# Shaping an antibody Fv against a Budvicia aquatica DUF4325 protein

The target is a DUF4325 domain-containing protein from Budvicia aquatica, possibly just one domain of it. The site spans its N-terminal segment and neighbouring strands and loops. All structures and binding changes here are computed, not measured.

Target: MINILLKNFSNTPFGRWSSDGPDNGERFRKEILLPAFKNSDEDILLDLRGISIGIGSSFLEESIGGLIRKEYIAKDEVKKRLVVEADLSFYKNLVDNLINKATPQN

Starting Fv: VH: EVQLVQSGPEVKKPGASIKVSCRASGYTFTNYLITWVRQAPGQGLEWMGWILVKNGNTNSAQKFQGRVTMTTDTSTSTAYMEVRSLRSDDTAVYYCARLPQYFTTSNNEIYWGQGTLVTVSS VL: DIVMTQSPLSLPVTLGQPASISCRSSRGHDNPKLDRLLNWFQQRPGQSPRRLIHNLDKRDSGVPDRFSGSGSRTDFTLKISRVEAEDVGVYYCMQEVHFPPTFGQGTKVEIK

Predicted structure:
């Protein structure tokens, strides 16, 4: 299992793109999440704990939902391999909903 | 060859501080975490925290927050761990270790320093 | 912090015989995939720690196949199928399910 702690990427993850700030969801997806999915077939723990200011739905949708929409990782592969841990069950539910709604972008 | 070479043993009095160094070689220093673990004499291993060299972000166990500072100097490829307000129960061997930011099938190795004995006595 | 309790704390063994070390977590979890976030470390006398097993049952590079890990939820086991003289040392489990990572108190393996 590959263990990814979001706090190692940033104490203040925010937004979707570089126009929103340096620690955005697109960067987290491209630099951290996508390589984890592509370079191994192992399950991936995404650990969201320890972000005191909270995590925006835009960040999570661009980073995780973007795996399906923009990187074309199969939805069933993301559901199977991605395990989320968080301080609040709200974030686990939010991620489940984001994955369910995401569809490949034309 | 990956190597982590730590500073030598030290004896300190209670209330002093200690700064242990960990010089890294044989890899790209900024691509990894440096983790600190200690071991009191005759006792088990205790995880203290780690520093992400690329950006200086740290994560430490709550018991060490407020007394322990982890830093790096990328120009010398050296990590530092400082314990302030030393007590006799801080007597331990302190280890540094190199860890990947995240583990993969191709990047899963841990390399350890030789350890640094810090003795705190009056 | 999660407490990892090892048993036994001292394990005298005869060369060539099997050894088994237990590790129990103070906290369970709902997702069986998280069972894989359990590691085993060895510390030979006078040496730095060495990881033997990562991801529950995967041996690190250069670790002999006589070492195996297993377990689920709160109960984990390291087995040595045939103890060699070089296996003398202290063995630690470590969990990574909950931050911070925590070690068990250690099991000292020694030859009778």
């Amino acid at each position: 299992m590959i263990n990814i702690l979001l706090k190692n990427f940033s104490n203040t993850p925010f937004g979707r793109w570089s126009s929103d700030g340096p620690d955005n969801g697109e960067r987290f997806r491209k630099e951290i999440l996508l390589p984890a999915f592509k370079n191994s077939d192992e399950d991936i723990l995404l650990d969201l704990r320890g972000i005191s200011i909270g995590i925006g739905s835009s960040f999570l949708e661009e980073s995780i939902g973007g795996l399906i929409r923009k990187e074309y990782i199969a939805k069933d592969e993301v559901k199977k391999r991605l395990v989320v841990e968080a301080d609040l069950s709200f974030y686990k539910n939010l991620v489940d909903n984001l994955i369910n709604k995401a569809t490949p972008q034309n | 060859e990956v190597q982590l070479v730590q500073s030598g043993p030290e004896v300190k009095k209670p209330g002093a501080s200690i700064k242990v160094s960990c010089r890294a070689s044989g890899y790209t220093f900024t691509n990894y975490l440096i983790t600190w673990v200690r071991q009191a004499p005759g006792q088990g291993l205790e995880w203290m925290g780690w520093i992400l060299v690329k950006n200086g972000n740290t994560n430490s166990a709550q018991k060490f927050q407020g007394r322990v500072t982890m830093t790096t100097d990328t120009s010398t490829s050296t990590a530092y761990m400082e314990v302030r307000s030393l007590r006799s129960d801080d007597t331990a061997v302190y280890y540094c270790a190199r860890l990947p930011q995240y583990f993969t099938t191709s990047n899963n190795e841990i390399y350890w320093g030789q350890g640094t004995l810090v003795t705190v006595s009056s | 912090d999660i407490v990892m309790t090892q048993s036994p704390l001292s394990l005298p063994v005869t060369l060539g015989q099997p050894a088994s070390i237990s590790c129990r977590s103070s906290r369970g979890h709902d997702n069986p995939k998280l069972d894989r976030l359990l590691n085993w470390f060895q510390q030979r006398p006078g040496q730095s720690p060495r990881r033997l097993i990562h991801n529950l049952d995967k041996r690190d590079s250069g670790v002999p196949d006589r070492f195996s890990g297993s377990g689920s939820r709160t109960d984990f086991t390291l087995k040595i199928s045939r103890v060699e003289a070089e296996d003398v040392g202290v063995y630690y489990c470590m969990q990574e399910v909950h931050f911070p990572p925590t070690f068990g108190q250690g099991t000292k393996v020694e030859i009778k």

Numbering is sequential along each chain. Antibody residues carry a VH or VL label; the rest are the target's.

## VH F103W and VL P101R

VH Phe103, in CDR-H3, grazes Ile2 and Asn3, while VL Pro101, in CDR-L3, has no lasting contact. Replacing both improves predicted binding greatly, and this design becomes the current lead.

The contacts do not explain the gain. VH Trp103 grazes the same residues and VL Arg101 only brushes Asn3, while VH Tyr102 loses Ile2 and VL Leu37 loses Leu45. Neither replacement can be credited alone.

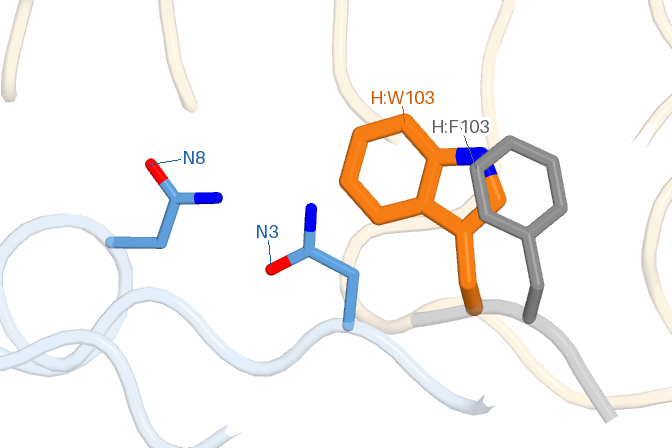
VH F103W near Asn3 and Asn8, with the old side chain gray, the new one orange and target residues blue. Throughout, dashed lines are the polar contacts of just the one model drawn; a bond that most other predictions lack is treated as absent in the text.

## VL K33E

VL Lys33, in CDR-L1, lies against Asp43 and Val83, forms a salt bridge with Asp43 and hydrogen-bonds to the Lys80 backbone. The glutamate variant loses much of its predicted affinity.

It has no reliable placement on the target. A carboxylate would probably repel Asp43, and it cannot donate a hydrogen bond to a backbone carbonyl.

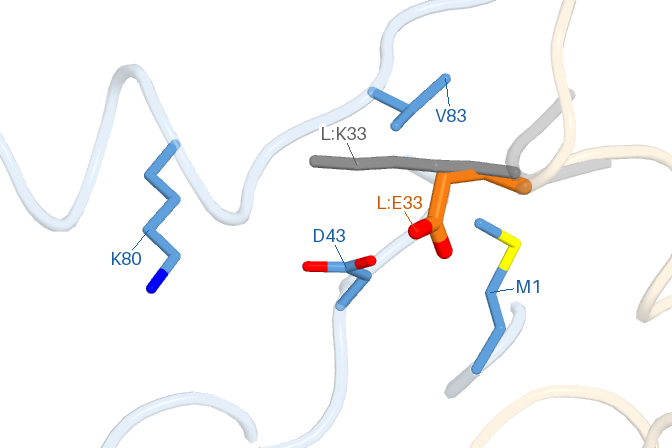
VL K33E, laid onto the earlier pose, with Asp43, Lys80 and Val83.

## VH Y102E and VL R36P

VH Tyr102 rests against Ile32, and VL Arg36, in CDR-L1, skims Met1. Together the replacements bring a steep decline in predicted affinity.

The complex is too uncertain to read. Charge beside an isoleucine could be costly, as could proline's constraint on the loop.

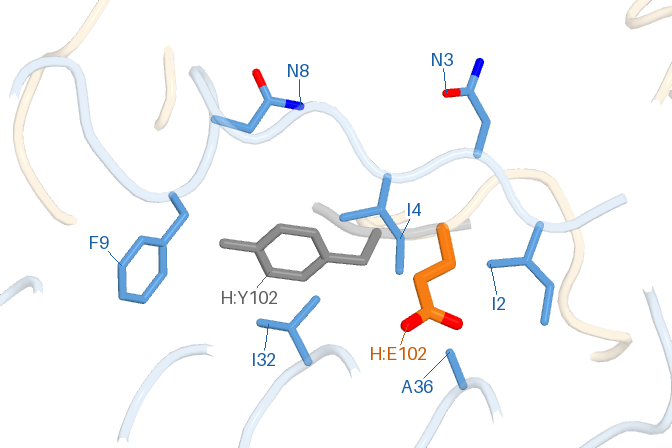
VH Y102E, laid onto the earlier pose, with Ile2, Ile4 and Ile32.

## VH N57S and VL V97P

VH Asn57, in CDR-H2, hydrogen-bonds to Asn11, and the backbone of VL Val97, in CDR-L3, bonds to Arg49. The pair is predicted to reduce binding.

VH Ser57 only brushes Lys7 and Asn11. VL Pro97 keeps the Arg49 bond, and VL Glu96 gains one to Asn3. Serine may be too short to reach its partner, though the proline could also contribute.

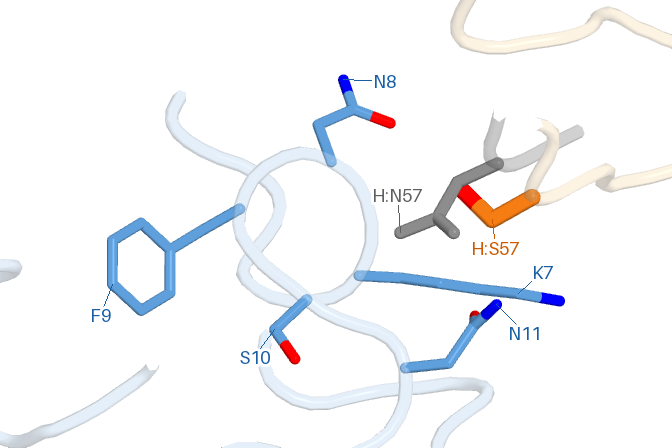
VH N57S beside Lys7 and Asn11.

## VL N55T

VL Asn55, in CDR-L2, lies against Met1 and hydrogen-bonds to its backbone. With threonine, modelled binding is worse than the current lead's.

VL Thr55 hardly reaches Met1, and a new contact between VL Leu34 and Val83 does not compensate. The amide's reach seems to matter here.

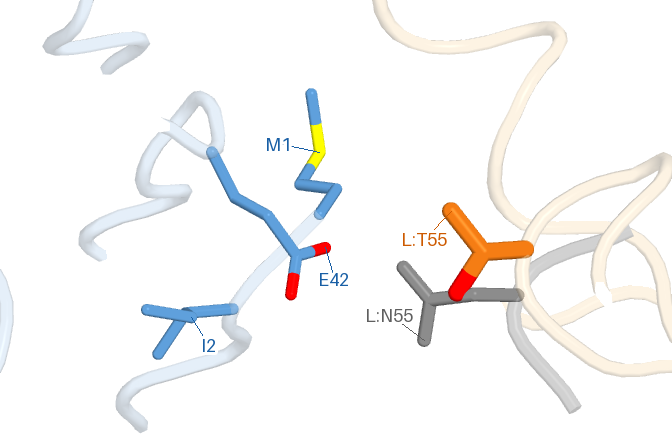
VL N55T beside Met1 and Ile2.

## VH N57D

Aspartate keeps the shape of VH Asn57, the partner of Asn11, but adds a charge. This variant loses predicted affinity.

VH Asp57 still bonds to Asn11 and also packs against it, and the VH Gln101 backbone gains a bond to Asn8. However, VH Lys54 now approaches the like-charged Arg27. That repulsion, or the cost of desolvating a carboxylate, may outweigh the gains.

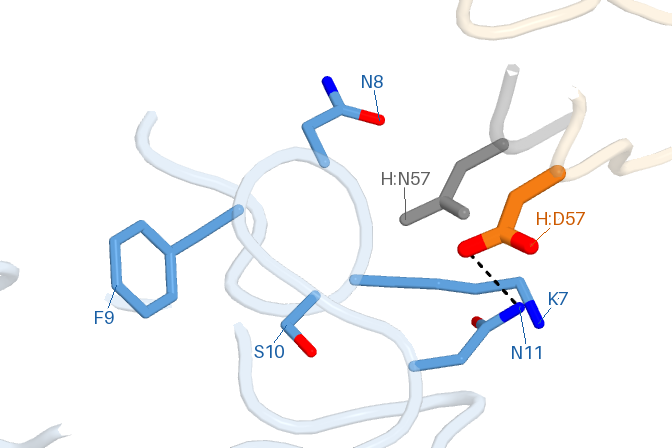
VH N57D with Asn8, Ser10 and Asn11.

## VL L34A

VL Leu34, in CDR-L1, nestles against Met1, Leu45 and Glu85. Alanine brings a large drop in computed affinity.

No dependable binding arrangement emerges. A methyl group probably leaves this largely hydrophobic patch uncovered.

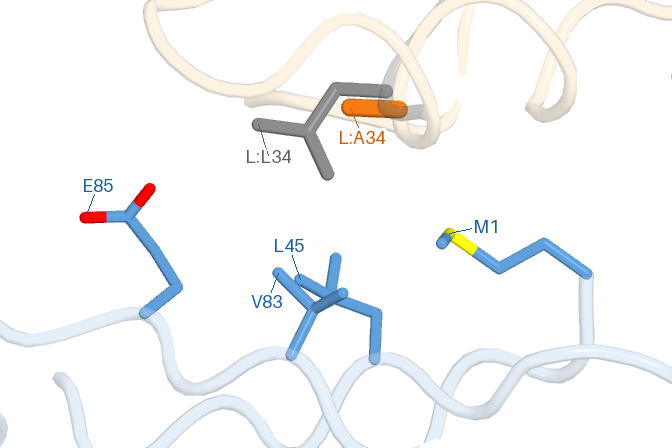
VL L34A with Met1, Leu45, Val83 and Glu85.

## VL K33D and VL N55L

VL Lys33 ties together Asp43, Lys80 and Val83, while VL Asn55 holds Met1. The double replacement is predicted to reduce binding severely.

The Fv cannot be placed with confidence. Aspartate would put like charges together, and leucine has no polar group for the Met1 backbone, so either could be responsible.

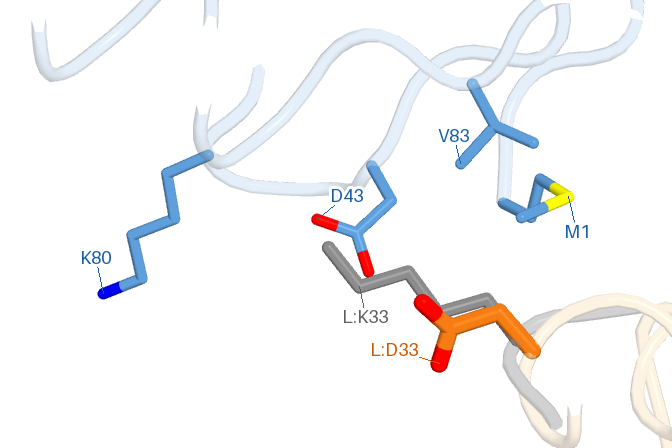
VL K33D, laid onto the earlier pose, with Asp43, Lys80 and Val83.

## VL K33H

Histidine takes the place of VL Lys33, the salt-bridge partner of Asp43. Predicted binding is far worse.

The pose is again uncertain. Histidine is shorter and mostly neutral, which suggests that avoiding negative charge is not enough: the position seems to need lysine's reach and positive tip.

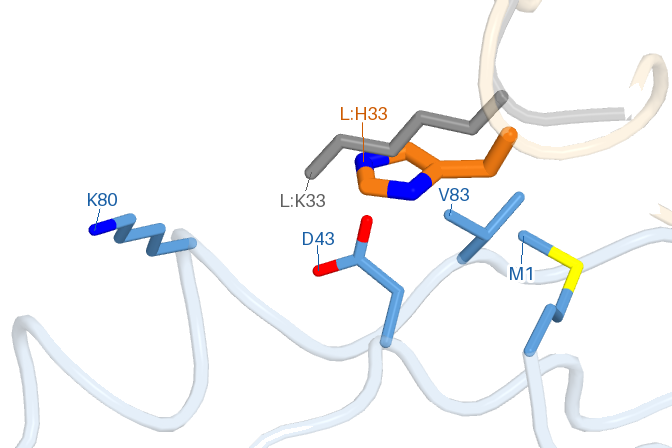
VL K33H, laid onto the earlier pose, with Asp43, Lys80 and Val83.

## VH Y102G and VL L37V

VH Tyr102 covers Ile32, and VL Leu37, in CDR-L1, leans on Met1. With both shortened, expected affinity falls sharply.

No trustworthy complex results. Both replacements remove nonpolar surface, and glycine may also loosen CDR-H3, but their effects cannot be separated.

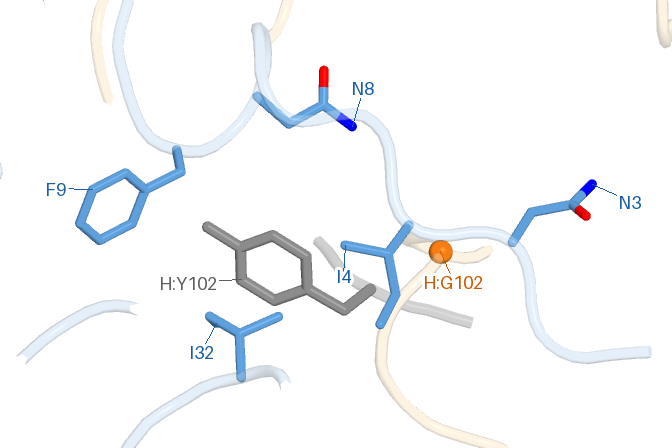
VH Y102G with Ile4, Phe9 and Ile32.

## VL V97L

VL Val97 engages Arg49 through a backbone hydrogen bond. Leucine gives a predicted improvement, and this design becomes the current lead.

The backbone bond persists, VL His98 regains the bond to Arg49 it had at the start, and VL Phe99 meets Leu5. The benefit looks indirect, with leucine perhaps seating CDR-L3 better.

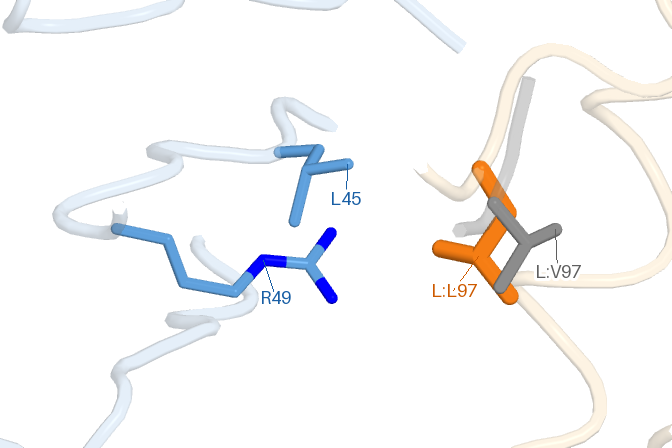
VL V97L near Leu45 and Arg49.

## VL L34F

In the current lead, VL Leu34 contacts Met1 and Leu45. Phenylalanine is predicted to weaken binding greatly.

The model finds no convincing fit. Since alanine also fares badly, shape probably matters as well as hydrophobicity, and a rigid ring may crowd the patch.

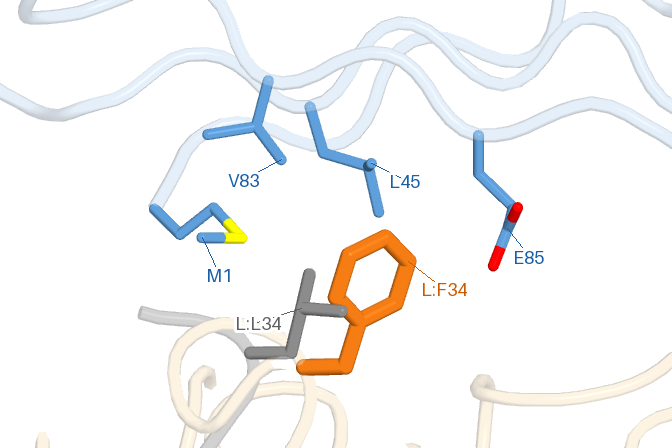
VL L34F with Met1, Leu45, Val83 and Glu85.

## VL L97R

VL Leu97 bonds to Arg49 through its backbone. With arginine, computed binding is far worse than the current lead's.

VL Arg97 merely skims Arg49, and VL His98 loses its bond there. VH Asn55 also releases the Asn8 backbone and VL Arg36 leaves Met1, although VH Trp50 gains Leu5. Repulsion between the two arginines plausibly shifts the whole interface.

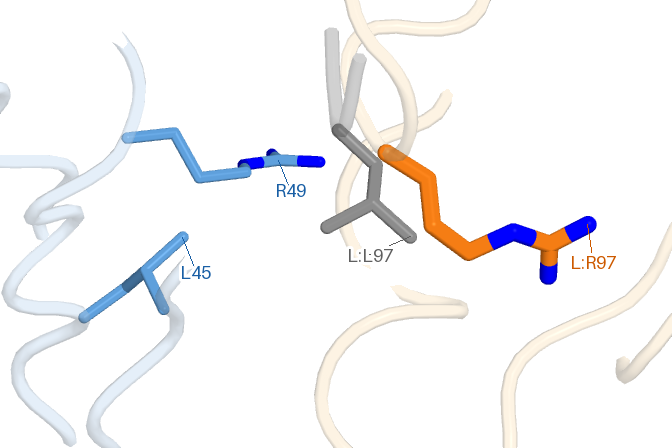
VL L97R near Leu45 and Arg49.

## VH L52V

VH Leu52, in CDR-H2, sits against Asn8. The valine variant gains predicted affinity and becomes the current lead.

VH Val52 keeps that contact, and VH Asn55 adds a hydrogen bond to the Phe9 backbone, while VL Arg36 loses Met1. The smaller side chain may let CDR-H2 settle closer.

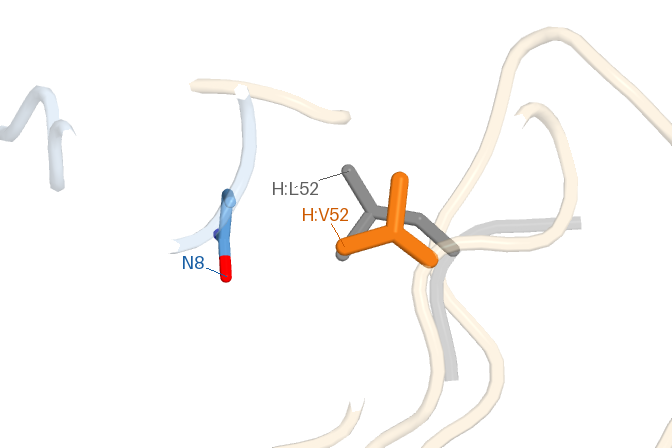
VH L52V against Asn8.

## VL L34G

VL Leu34 now spans Met1, Leu45 and Val83. Glycine brings a steep decline in predicted affinity.

VL Gly34 retains only a faint touch on Met1, and VL Asn31 moves against Val83 without making up the loss. Together with alanine and phenylalanine, this suggests a patch that suits leucine's size.

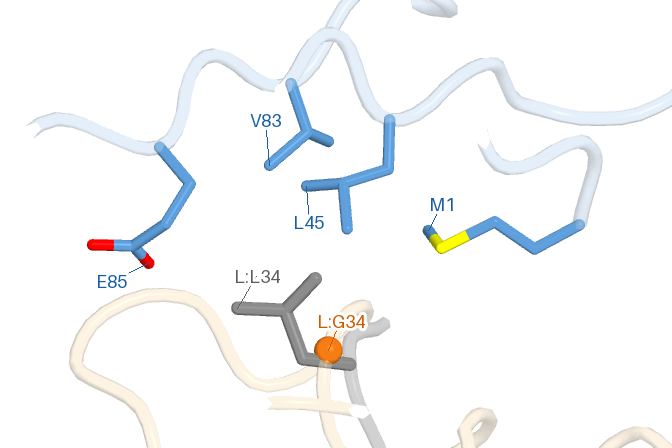
VL L34G with Met1, Leu45 and Val83.

## VL K58Y

VL Lys58, in CDR-L2, forms a salt bridge with Glu42. Tyrosine does essentially nothing to predicted binding, and the current lead stays.

VL Tyr58 makes no persistent contact. VH Trp103 gains packing and a backbone bond with Asn3, and the VH Gln101 backbone bonds to Asn8, while VL Leu34 loses Leu45 and VL Glu96 its backbone bond to Asn3. The salt bridge may be worth little, or these shifts may offset its loss.

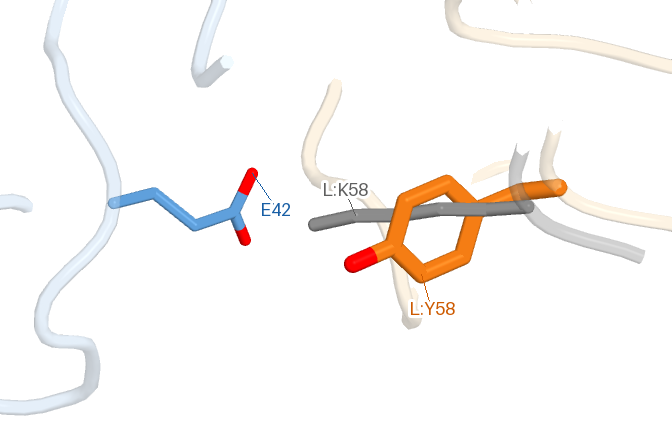
VL K58Y near Glu42.

## VL K33A and VL L37V

VL Lys33 engages Asp43, Lys80 and Val83, and VL Leu37 contacts Met1. Modelled binding is far worse with both replaced.

VL Ala33 just grazes Met1 and Val83, as VL Val37 does Met1, Asn3 and Leu45. The VL Lys58 bridge to Glu42 disappears, though VH Asn59 gains a bond to Asn8. Losing the charge at VL position 33 probably matters, but the valine's share is unknown.

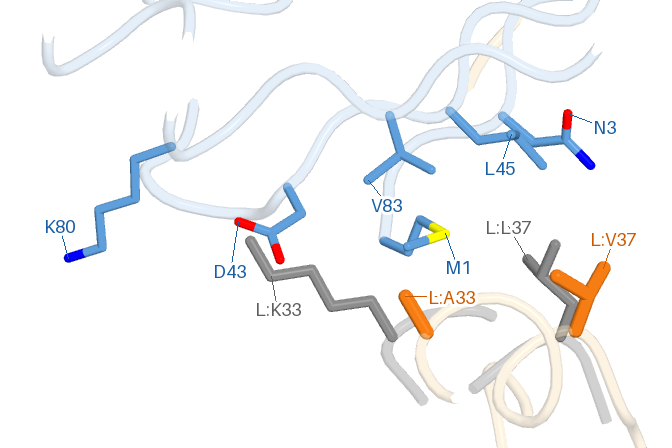
VL K33A and VL L37V with Met1, Asp43, Leu45 and Val83.

## The resulting Fv and its interface

The best design carries VH F103W, VH L52V, VL P101R and VL V97L. It is predicted to bind far better than the start, with a confidently modelled interface.

Final Fv: VH: EVQLVQSGPEVKKPGASIKVSCRASGYTFTNYLITWVRQAPGQGLEWMGWIVVKNGNTNSAQKFQGRVTMTTDTSTSTAYMEVRSLRSDDTAVYYCARLPQYWTTSNNEIYWGQGTLVTVSS VL: DIVMTQSPLSLPVTLGQPASISCRSSRGHDNPKLDRLLNWFQQRPGQSPRRLIHNLDKRDSGVPDRFSGSGSRTDFTLKISRVEAEDVGVYYCMQELHFPRTFGQGTKVEIK

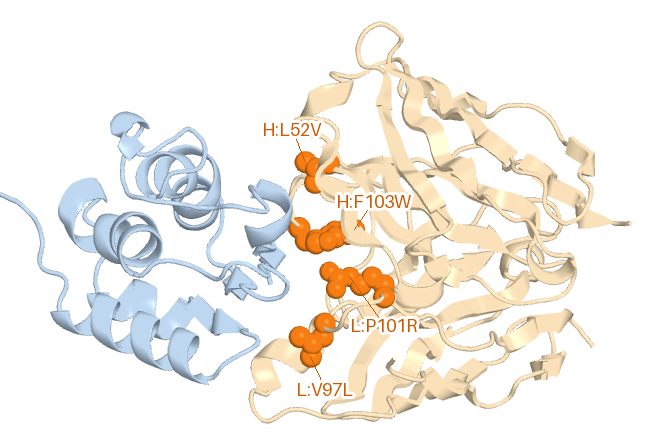
The final complex, with the target pale blue, the Fv pale orange and side chains that differ from the start as orange spheres.

The predictions favor a long, positive side chain at VL Lys33, reaching Asp43 and the Lys80 backbone, beside a medium aliphatic one at VL Leu34, covering Met1, Leu45 and Val83. They favor neutral amides at VL Asn55, for the Met1 backbone, and at VH Asn57, which ends up bonded to the Lys7 backbone. Compact VH Val52 suits Asn8, alongside hydrogen bonds from VH Trp50 and VH Asn55, and VL Leu97 appears to support the bonds to Arg49.

VH Trp103 and VL Arg101 are supported only as a pair. VH Tyr102 and VL Leu37 seem worth keeping, although neither is tested alone, whereas VL Lys58 tolerates tyrosine. The predictions argue against acidic or shorter residues facing Asp43, shrinking or enlarging VL Leu34, aspartate at VH position 57, and positive charge beside Arg49.